Target, the BMT5-like domain-containing protein (25S rRNA uridine-N(3) methyltransferase family) from Candidatus Marsarchaeota: MNKLFWQQYRTRSITEKHVSHNPSNDTYISQAGYVIEECIPANSKRILILGNDHFLLRETLRLLTAHAKLAQITLASNSADLEKTLLEISKIRRRKVNAVVCDFSQPPFKKAVFEHLIILNIYPPMFKRALDLPSLSFLAFFLKKPKAILSCTREMGYSVKGIVSNSWFLVIGKRGLSE

Starting minibinder, 66 residues: MLKKLVKKARKADFISKEEVEDLFDAHLEEGSDDEDNPNFVFARQIGKDKYKLIGAKVNPNFEDDD

Predicted structure:
Amino acid sequence: MNKLFWQQYRTRSITEKHVSHNPSNDTYISQAGYVIEECIPANSKRILILGNDHFLLRETLRLLTAHAKLAQITLASNSADLEKTLLEISKIRRRKVNAVVCDFSQPPFKKAVFEHLIILNIYPPMFKRALDLPSLSFLAFFLKKPKAILSCTREMGYSVKGIVSNSWFLVIGKRGLSE
Amino acid sequence: MLKKLVKKARKADFISKEEVEDLFDAHLEEGSDDEDNPNFVFARQIGKDKYKLIGAKVNPNFEDDD
């Protein structure tokens, strides 16, 4: 699963995103905007966004940069289409951005670099590995509620709330008291 | 420091996971208004523990989000 995997991975992602309109996209922006404004402090410094879908990554970045004006943002995707997302971002007058296409099982990030994590329709087991990354909180958006997701995240030490909102199941997690 | 790490990464056929972490950390730590520093750094995994720097660019629309 080496060279061929990366080539197929890139090609499949481009084709899937280009040829379809996802009806859940129509409801995403308003819901994500509200949750970001309520849960991500405007003075946040370092935020990570994980996602596979160009639309979700682009619109989440737009919402976040409009709200958290000081934030340095990192994008991570296992889709080769991340390059297209970055090209569109440059036209929106954005701040400093790191981006990587990688296997989410071992992303190239140190723990506690990011204050907040936004996870866009990434399911366990990769979802669980990502939860070690933020020092303060995460927001997760799922099209389909994963089995036992609230108890799983609570076992990892988060105070967790689940919200059903139209086409999306949202999980909000905050780490406990800092020592 | 970021400029040195970028130069090294551009010359290499690939860089390790740790080198990507260092690039990203340097970019986050050097968050400044210096127009000569890259404001966007992009890497792609090309194998196990192998990454390629795809781009490090100054974004011409930097800081304009009215």

The site centers on a target strand running from Asn98 to Cys102 and the following loop, which carries Pro108, Phe109 and Lys110. Arg46, Gln72 and Phe114 of the target lie nearby, as does a helix bearing Leu82, Glu83 and Leu86. The binder pairs its first strand with the target strand and lays its second helix alongside.

Every structure and outcome here is a computed prediction, untested by experiment. Each design makes one replacement in the parent sequence, the best binder so far, and is compared with it.

## Design 1: K17M

K17M replaces a lysine in the binder's second helix that rests against target Gln106 and Pro108. In the model, it appears detrimental to binding. Met17 keeps Pro108 but loses Gln106, and binder Asp25 no longer packs against target Lys110. Lysine's long chain and charged tip may suit this partly polar loop better than an entirely nonpolar side chain does.

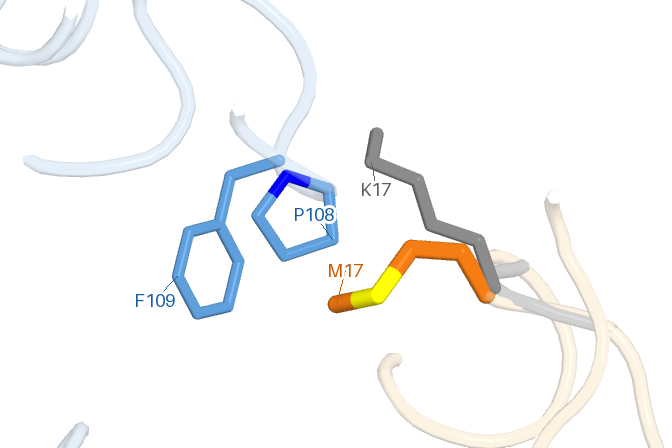
K17M beside Pro108 and Phe109, with the old binder laid onto the new pose, the old side chain gray, the new one orange and target residues blue. Dashes in these pictures mark polar contacts in a single prediction; only those that persist from model to model count as bonds in the text.

## Design 2: E21D

E21D shortens a glutamate in the same helix that lies across target Pro108, Phe109 and Lys110. Binding to the target drops sharply, per the model. Asp21 forms a salt bridge with Lys110 but reaches neither Pro108 nor Phe109, while binder Asp25 trades Lys110 for target Arg46. Glutamate's extra methylene probably supplies packing that the rearranged charge pairs cannot make up for.

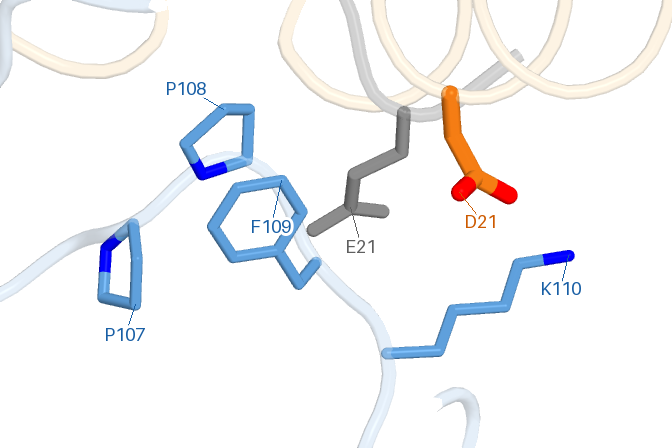
E21D with target Pro107, Pro108, Phe109 and Lys110.

## Design 3: F24H

Binder Phe24, also in the second helix, packs against target Asn98, Val100 and Phe109, and its backbone hydrogen-bonds to Asn98. F24H substitutes a smaller, polar ring. In silico, this should lower affinity for the target. His24 gains a hydrogen bond to Thr74 and contact with Phe114, but gives up Val100 and the bond to Asn98. This largely hydrophobic patch seems to prefer a nonpolar ring, even when a polar one finds a partner.

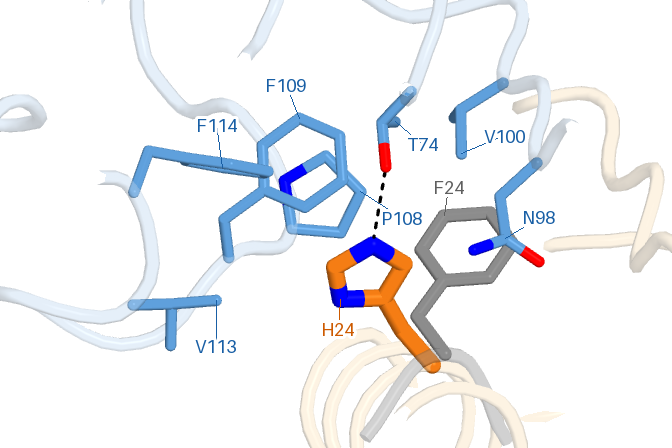
F24H among target Thr74, Asn98, Val100, Phe109 and Phe114.

## Design 4: G47V

G47V adds a branched side chain in the binder's first strand, where Gly47 makes no steady contact with the target. The replacement is predicted to weaken binding greatly. The model cannot place this binder with confidence, so contacts offer no explanation. Glycine may permit a backbone shape or a close fit that valine cannot.

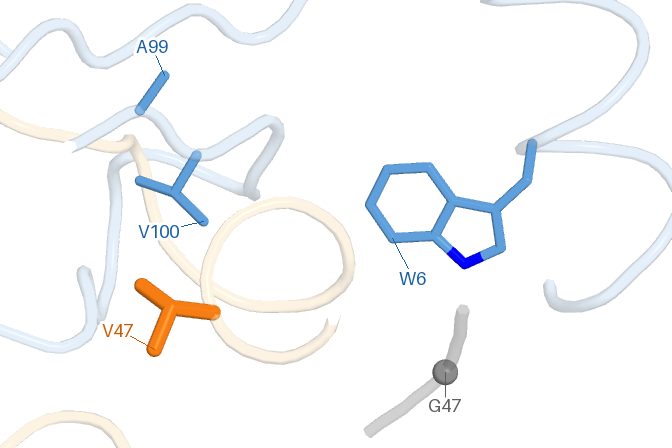
G47V laid onto the earlier design's pose, with target Trp6, Ala99 and Val100.

## Design 5: Y51H

Y51H changes a tyrosine in the binder's second strand that sits against target Val100 and Pro108. The variant is expected to bind the target worse. His51 only grazes Pro108 and leaves Val100, and binder His27 stops packing against target Asn98. The smaller, more polar ring probably cannot span both nonpolar surfaces.

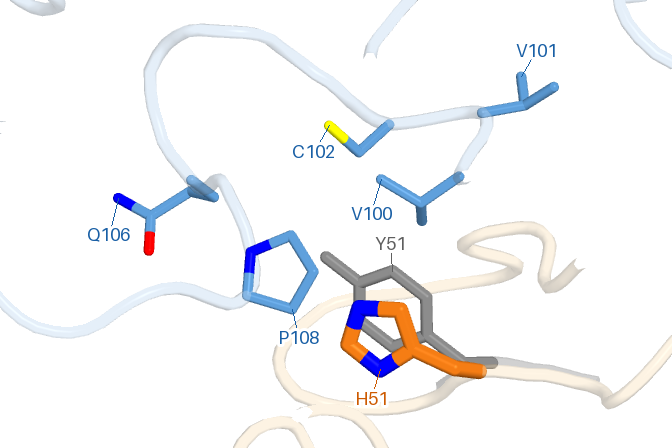
Y51H near target Val100, Cys102, Gln106 and Pro108.

## Design 6: F24D

F24D puts a short acid in place of the binder ring that covers target Asn98, Val100 and Phe109. If this replacement is made, predicted binding is much poorer. No reliable pose emerges, so Asp24 has no contacts to inspect. Taken with histidine, the result suggests that this position needs nonpolar bulk, and that burying a charge costs more than burying a polar ring.

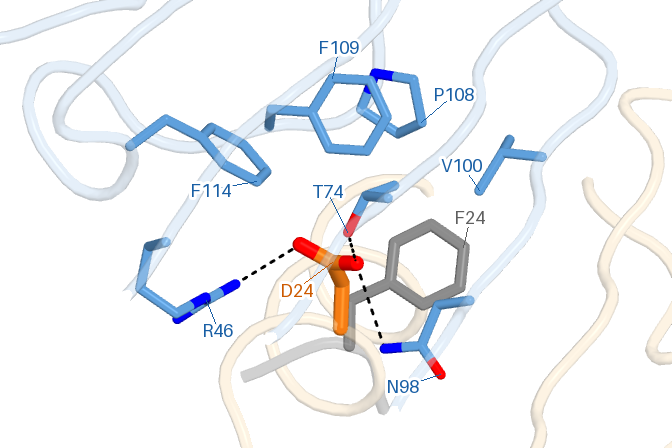
F24D with target Asn98, Val100, Pro108, Phe109 and Phe114.

## Design 7: V41I

V41I enlarges a valine in the binder's first strand whose backbone pairs with target Val97 and Ala99. It appears inconsequential for predicted binding. Ile41 keeps the same pairing, and like valine it is nonpolar, beta-branched and comfortable in a strand. Binder Asp25 loses its packing against target Lys110 here too, so that loss alone seems to matter little.

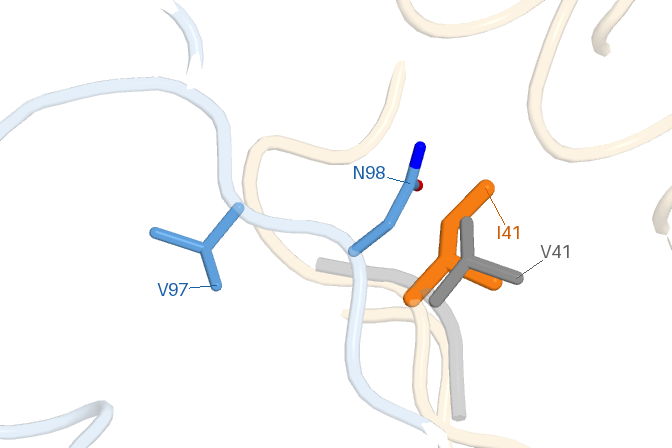
V41I beside target Val97 and Asn98.

## Design 8: H27Y

His27, in the binder's second helix, touches target Lys96 and Asn98 and hydrogen-bonds to the latter. H27Y gives it a larger ring. Binding holds steady, per the model. Tyr27 merely brushes Gln72 and Asn98. Binder Phe24, Leu28 and Asn39 lose backbone hydrogen bonds to the target, while Leu28 gains packing on target Val113 and Phe114. These changes may cancel, and histidine's own contacts look dispensable.

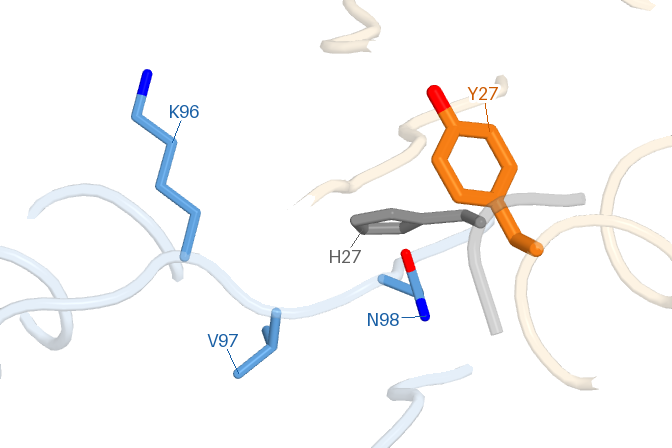
H27Y beside target Lys96, Val97 and Asn98.

## Design 9: V41T

V41T swaps a methyl for a hydroxyl on the binder valine that pairs with target Val97 and Ala99. In silico, affinity for the target should fall. Thr41 retains the backbone bond to Ala99 but not to Val97. Since isoleucine is tolerated and threonine has nearly valine's shape, polarity is the likelier cause, perhaps by unsettling the strand.

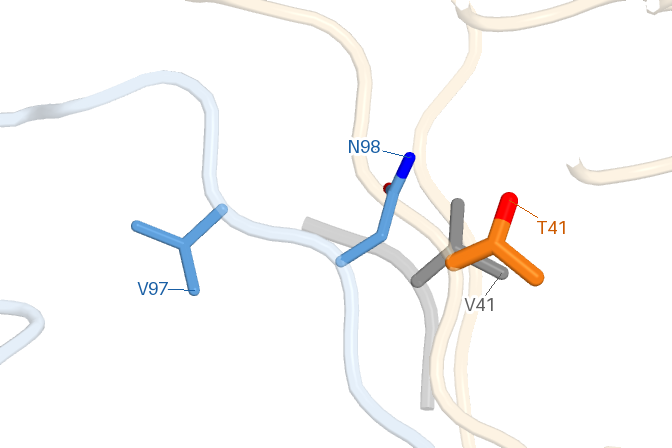
V41T beside target Val97 and Asn98.

## Design 10: R44L

R44L removes the charge from an arginine in the binder's first strand that forms a salt bridge with target Glu83 and leans on Val101. The model leaves binding about where it is. Leu44 still packs against Val101, though the salt bridge is gone. The nonpolar contact may be the useful part, as charge pairs open to water often contribute little.

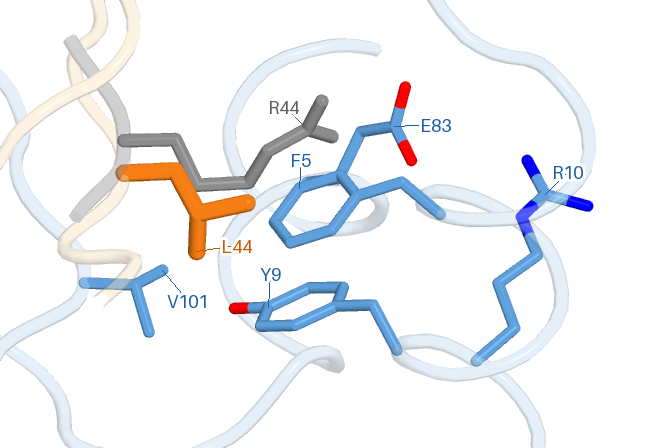
R44L with target Phe5, Tyr9, Arg10, Glu83 and Val101.

## Design 11: H27A

H27A cuts the binder histidine that contacts target Lys96 and Asn98 down to a methyl group. The variant is predicted to bind the target better. The pose shifts, and the Ala27 backbone hydrogen-bonds to target Gln72. Binder Phe24 adds packing on Ala99, and Leu28 gains Phe114 and a backbone bond to target Arg46, although the bonds from binder Phe24 to Asn98 and from Asn39 to Val97 are lost.

A small, helix-favoring residue probably lets the helix settle more snugly than either ring does. H27A is carried into the parent sequence.

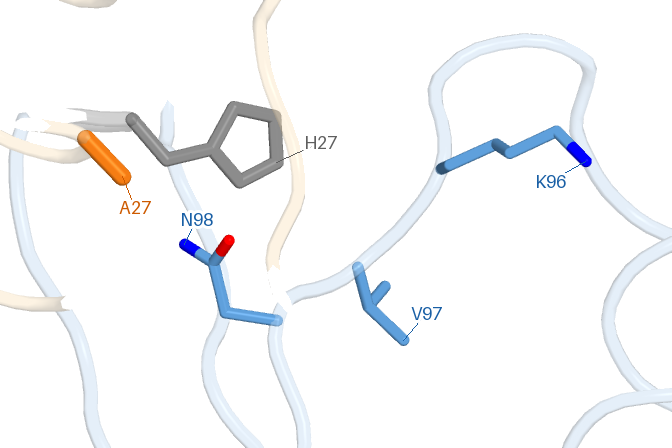
H27A beside target Lys96, Val97 and Asn98.

## Design 12: E35Y

E35Y places an aromatic ring in a binder loop, where Glu35 makes only glancing contact with target Leu70 and Arg95. With this replacement, modelled binding is likely to be better. Tyr35 packs against Leu70, and binder Phe40 gains contact with target Val97. The ring plausibly covers a nonpolar surface that a carboxylate cannot use, extending the interface. The parent sequence now carries H27A and E35Y.

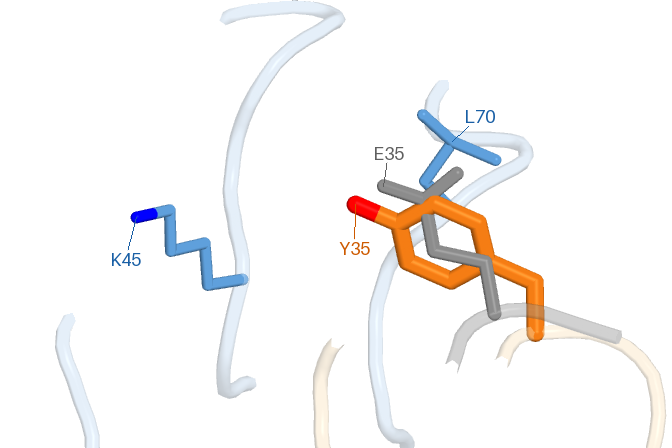
E35Y with target Lys45 and Leu70.

## Design 13: L28K

In the parent sequence, Leu28 of the second helix packs against target Arg46, Gln72 and Phe114, with backbone hydrogen bonds to Arg46 and Gln72. L28K introduces a positive charge there. It appears highly detrimental to predicted binding. Lys28 still touches Arg46 and Gln72 but loses Phe114 and the backbone bonds. Its charge sits close to that of Arg46, so repulsion probably compounds the lost packing.

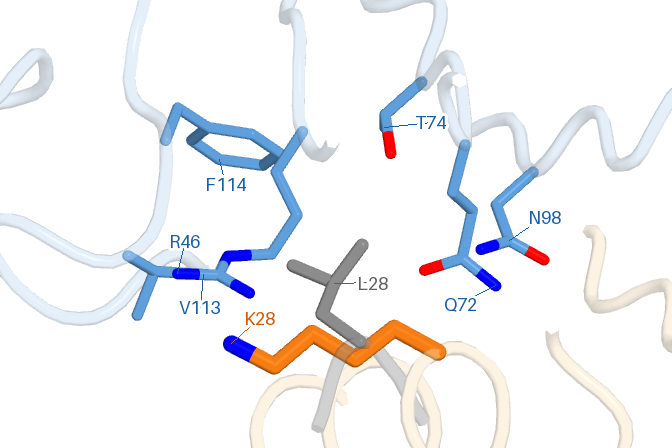
L28K among target Arg46, Gln72, Val113 and Phe114.

## Design 14: D25E

D25E lengthens an aspartate in the binder's second helix that forms a salt bridge with target Lys110. Binding stays about level, per the model. Glu25 keeps the salt bridge and adds packing against the same lysine. A flexible lysine can presumably meet an acid of either length.

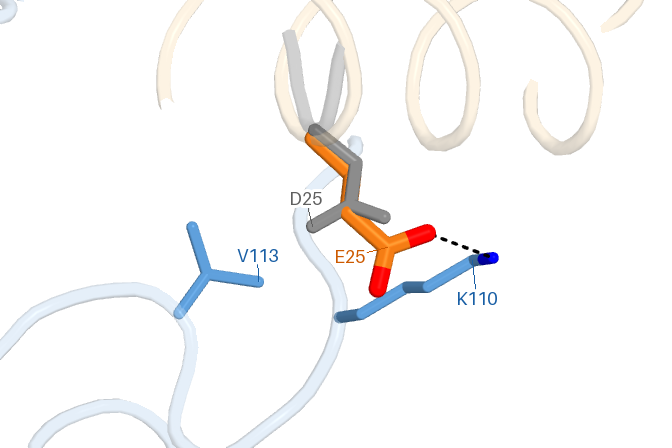
D25E with target Lys110 and Val113.

## Design 15: L28E

L28E puts a negative charge on the binder position that contacts target Arg46, Gln72 and Phe114. In silico, it should lower affinity substantially. Glu28 lies against Arg46 and Gln72, without Phe114 or the backbone bonds. It forms no salt bridge with Arg46, which instead pairs with binder Asp25. Because both charges fare badly, the loss of a nonpolar fit is a better general explanation than repulsion.

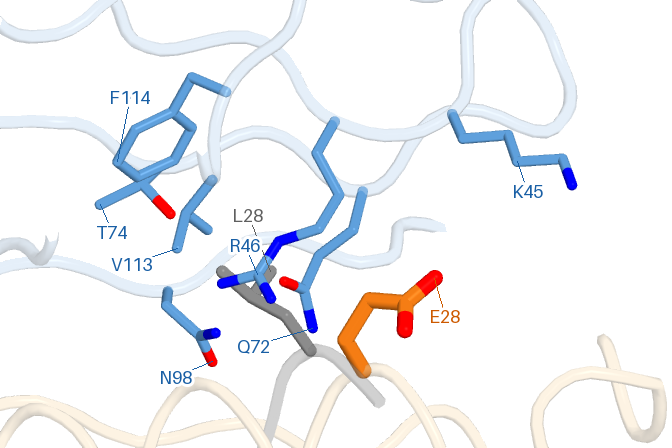
L28E among target Arg46, Gln72, Val113 and Phe114.

## Design 16: L28M

L28M exchanges the branched binder leucine against target Arg46, Gln72 and Phe114 for an unbranched nonpolar chain. The replacement is computed to weaken binding. Met28 keeps that packing and adds Val113, but the backbone bond to Arg46 is lost. Staying nonpolar probably explains why the penalty is smaller than with a charge, while leucine's compact shape may seat the helix better. Touching more residues does not guarantee a better fit.

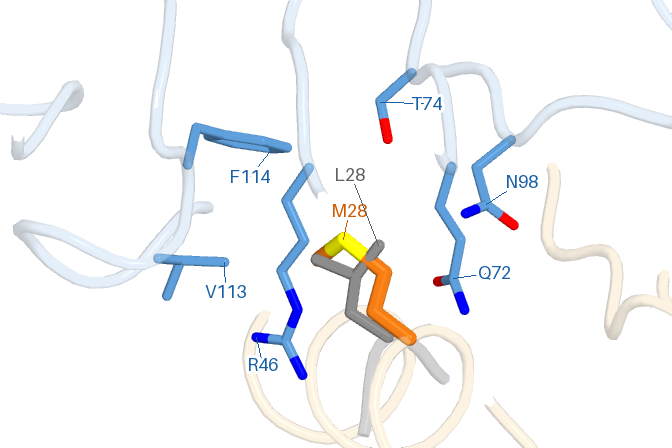
L28M among target Arg46, Gln72, Val113 and Phe114.

## Design 17: L28H

L28H sets a polar ring where binder Leu28 meets target Arg46, Gln72 and Phe114. The variant is expected to bind the target far worse. His28 keeps packing on Arg46 and Gln72 but loses Phe114 and the backbone bonds, and binder Phe24 parts from target Ala99. Lysine, glutamate and histidine share the losses at position 28, which suggests that a nonpolar side chain reaching Phe114 helps anchor the helix.

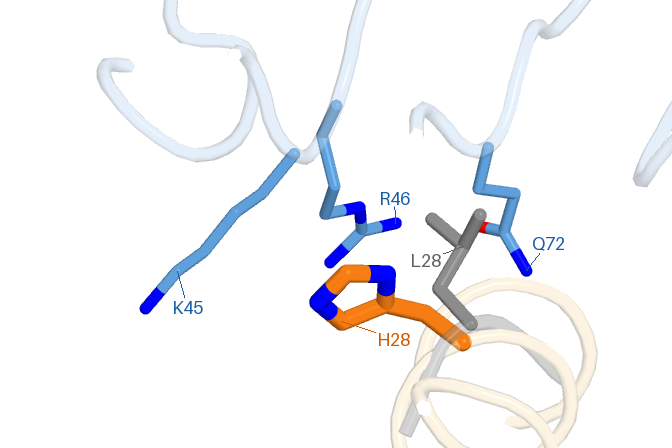
L28H with target Lys45, Arg46 and Gln72, the old binder laid onto the new pose.

## Overall best design

Design 12, carrying H27A and E35Y, is the best of the run: MLKKLVKKARKADFISKEEVEDLFDAALEEGSDDYDNPNFVFARQIGKDKYKLIGAKVNPNFEDDD

Its predicted binding is far better than that of the starting binder, and the interface is modelled with confidence.

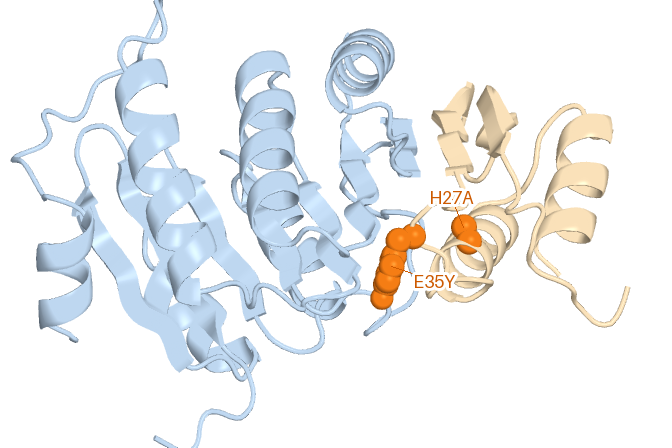
The whole final complex, with the target pale blue, the binder pale orange and the side chains that differ from the start as orange spheres.

## What this target wants from a binder

The predictions favor a binder strand that pairs with target Ala99 and Val101, here through the backbones of Val41, Ala43 and Gln45. Position 41 does best with a nonpolar, branched residue, and position 44 accepts arginine or leucine against Val101. Binder Phe42 bridges the target strand and the helix bearing Leu82 and Leu86, though its importance is untested.

Around that strand, the models favor well-fitted packing: phenylalanine at binder position 24 over target Val100 and Phe109, leucine at 28 against Phe114, tyrosine at 51 over Val100 and Pro108, and tyrosine at 35 on Leu70. Position 27 does best when small. Along the target loop, lysine is preferred to methionine at binder position 17, glutamate supplies the reach needed at 21, and either acid at 25 can pair with Lys110.

The predictions argue against charged or polar side chains at binder positions 24 and 28, histidine at 51, threonine at 41, a shorter acid at 21 and valine in place of Gly47. In these designs, a new hydrogen bond or salt bridge does not compensate for lost nonpolar packing.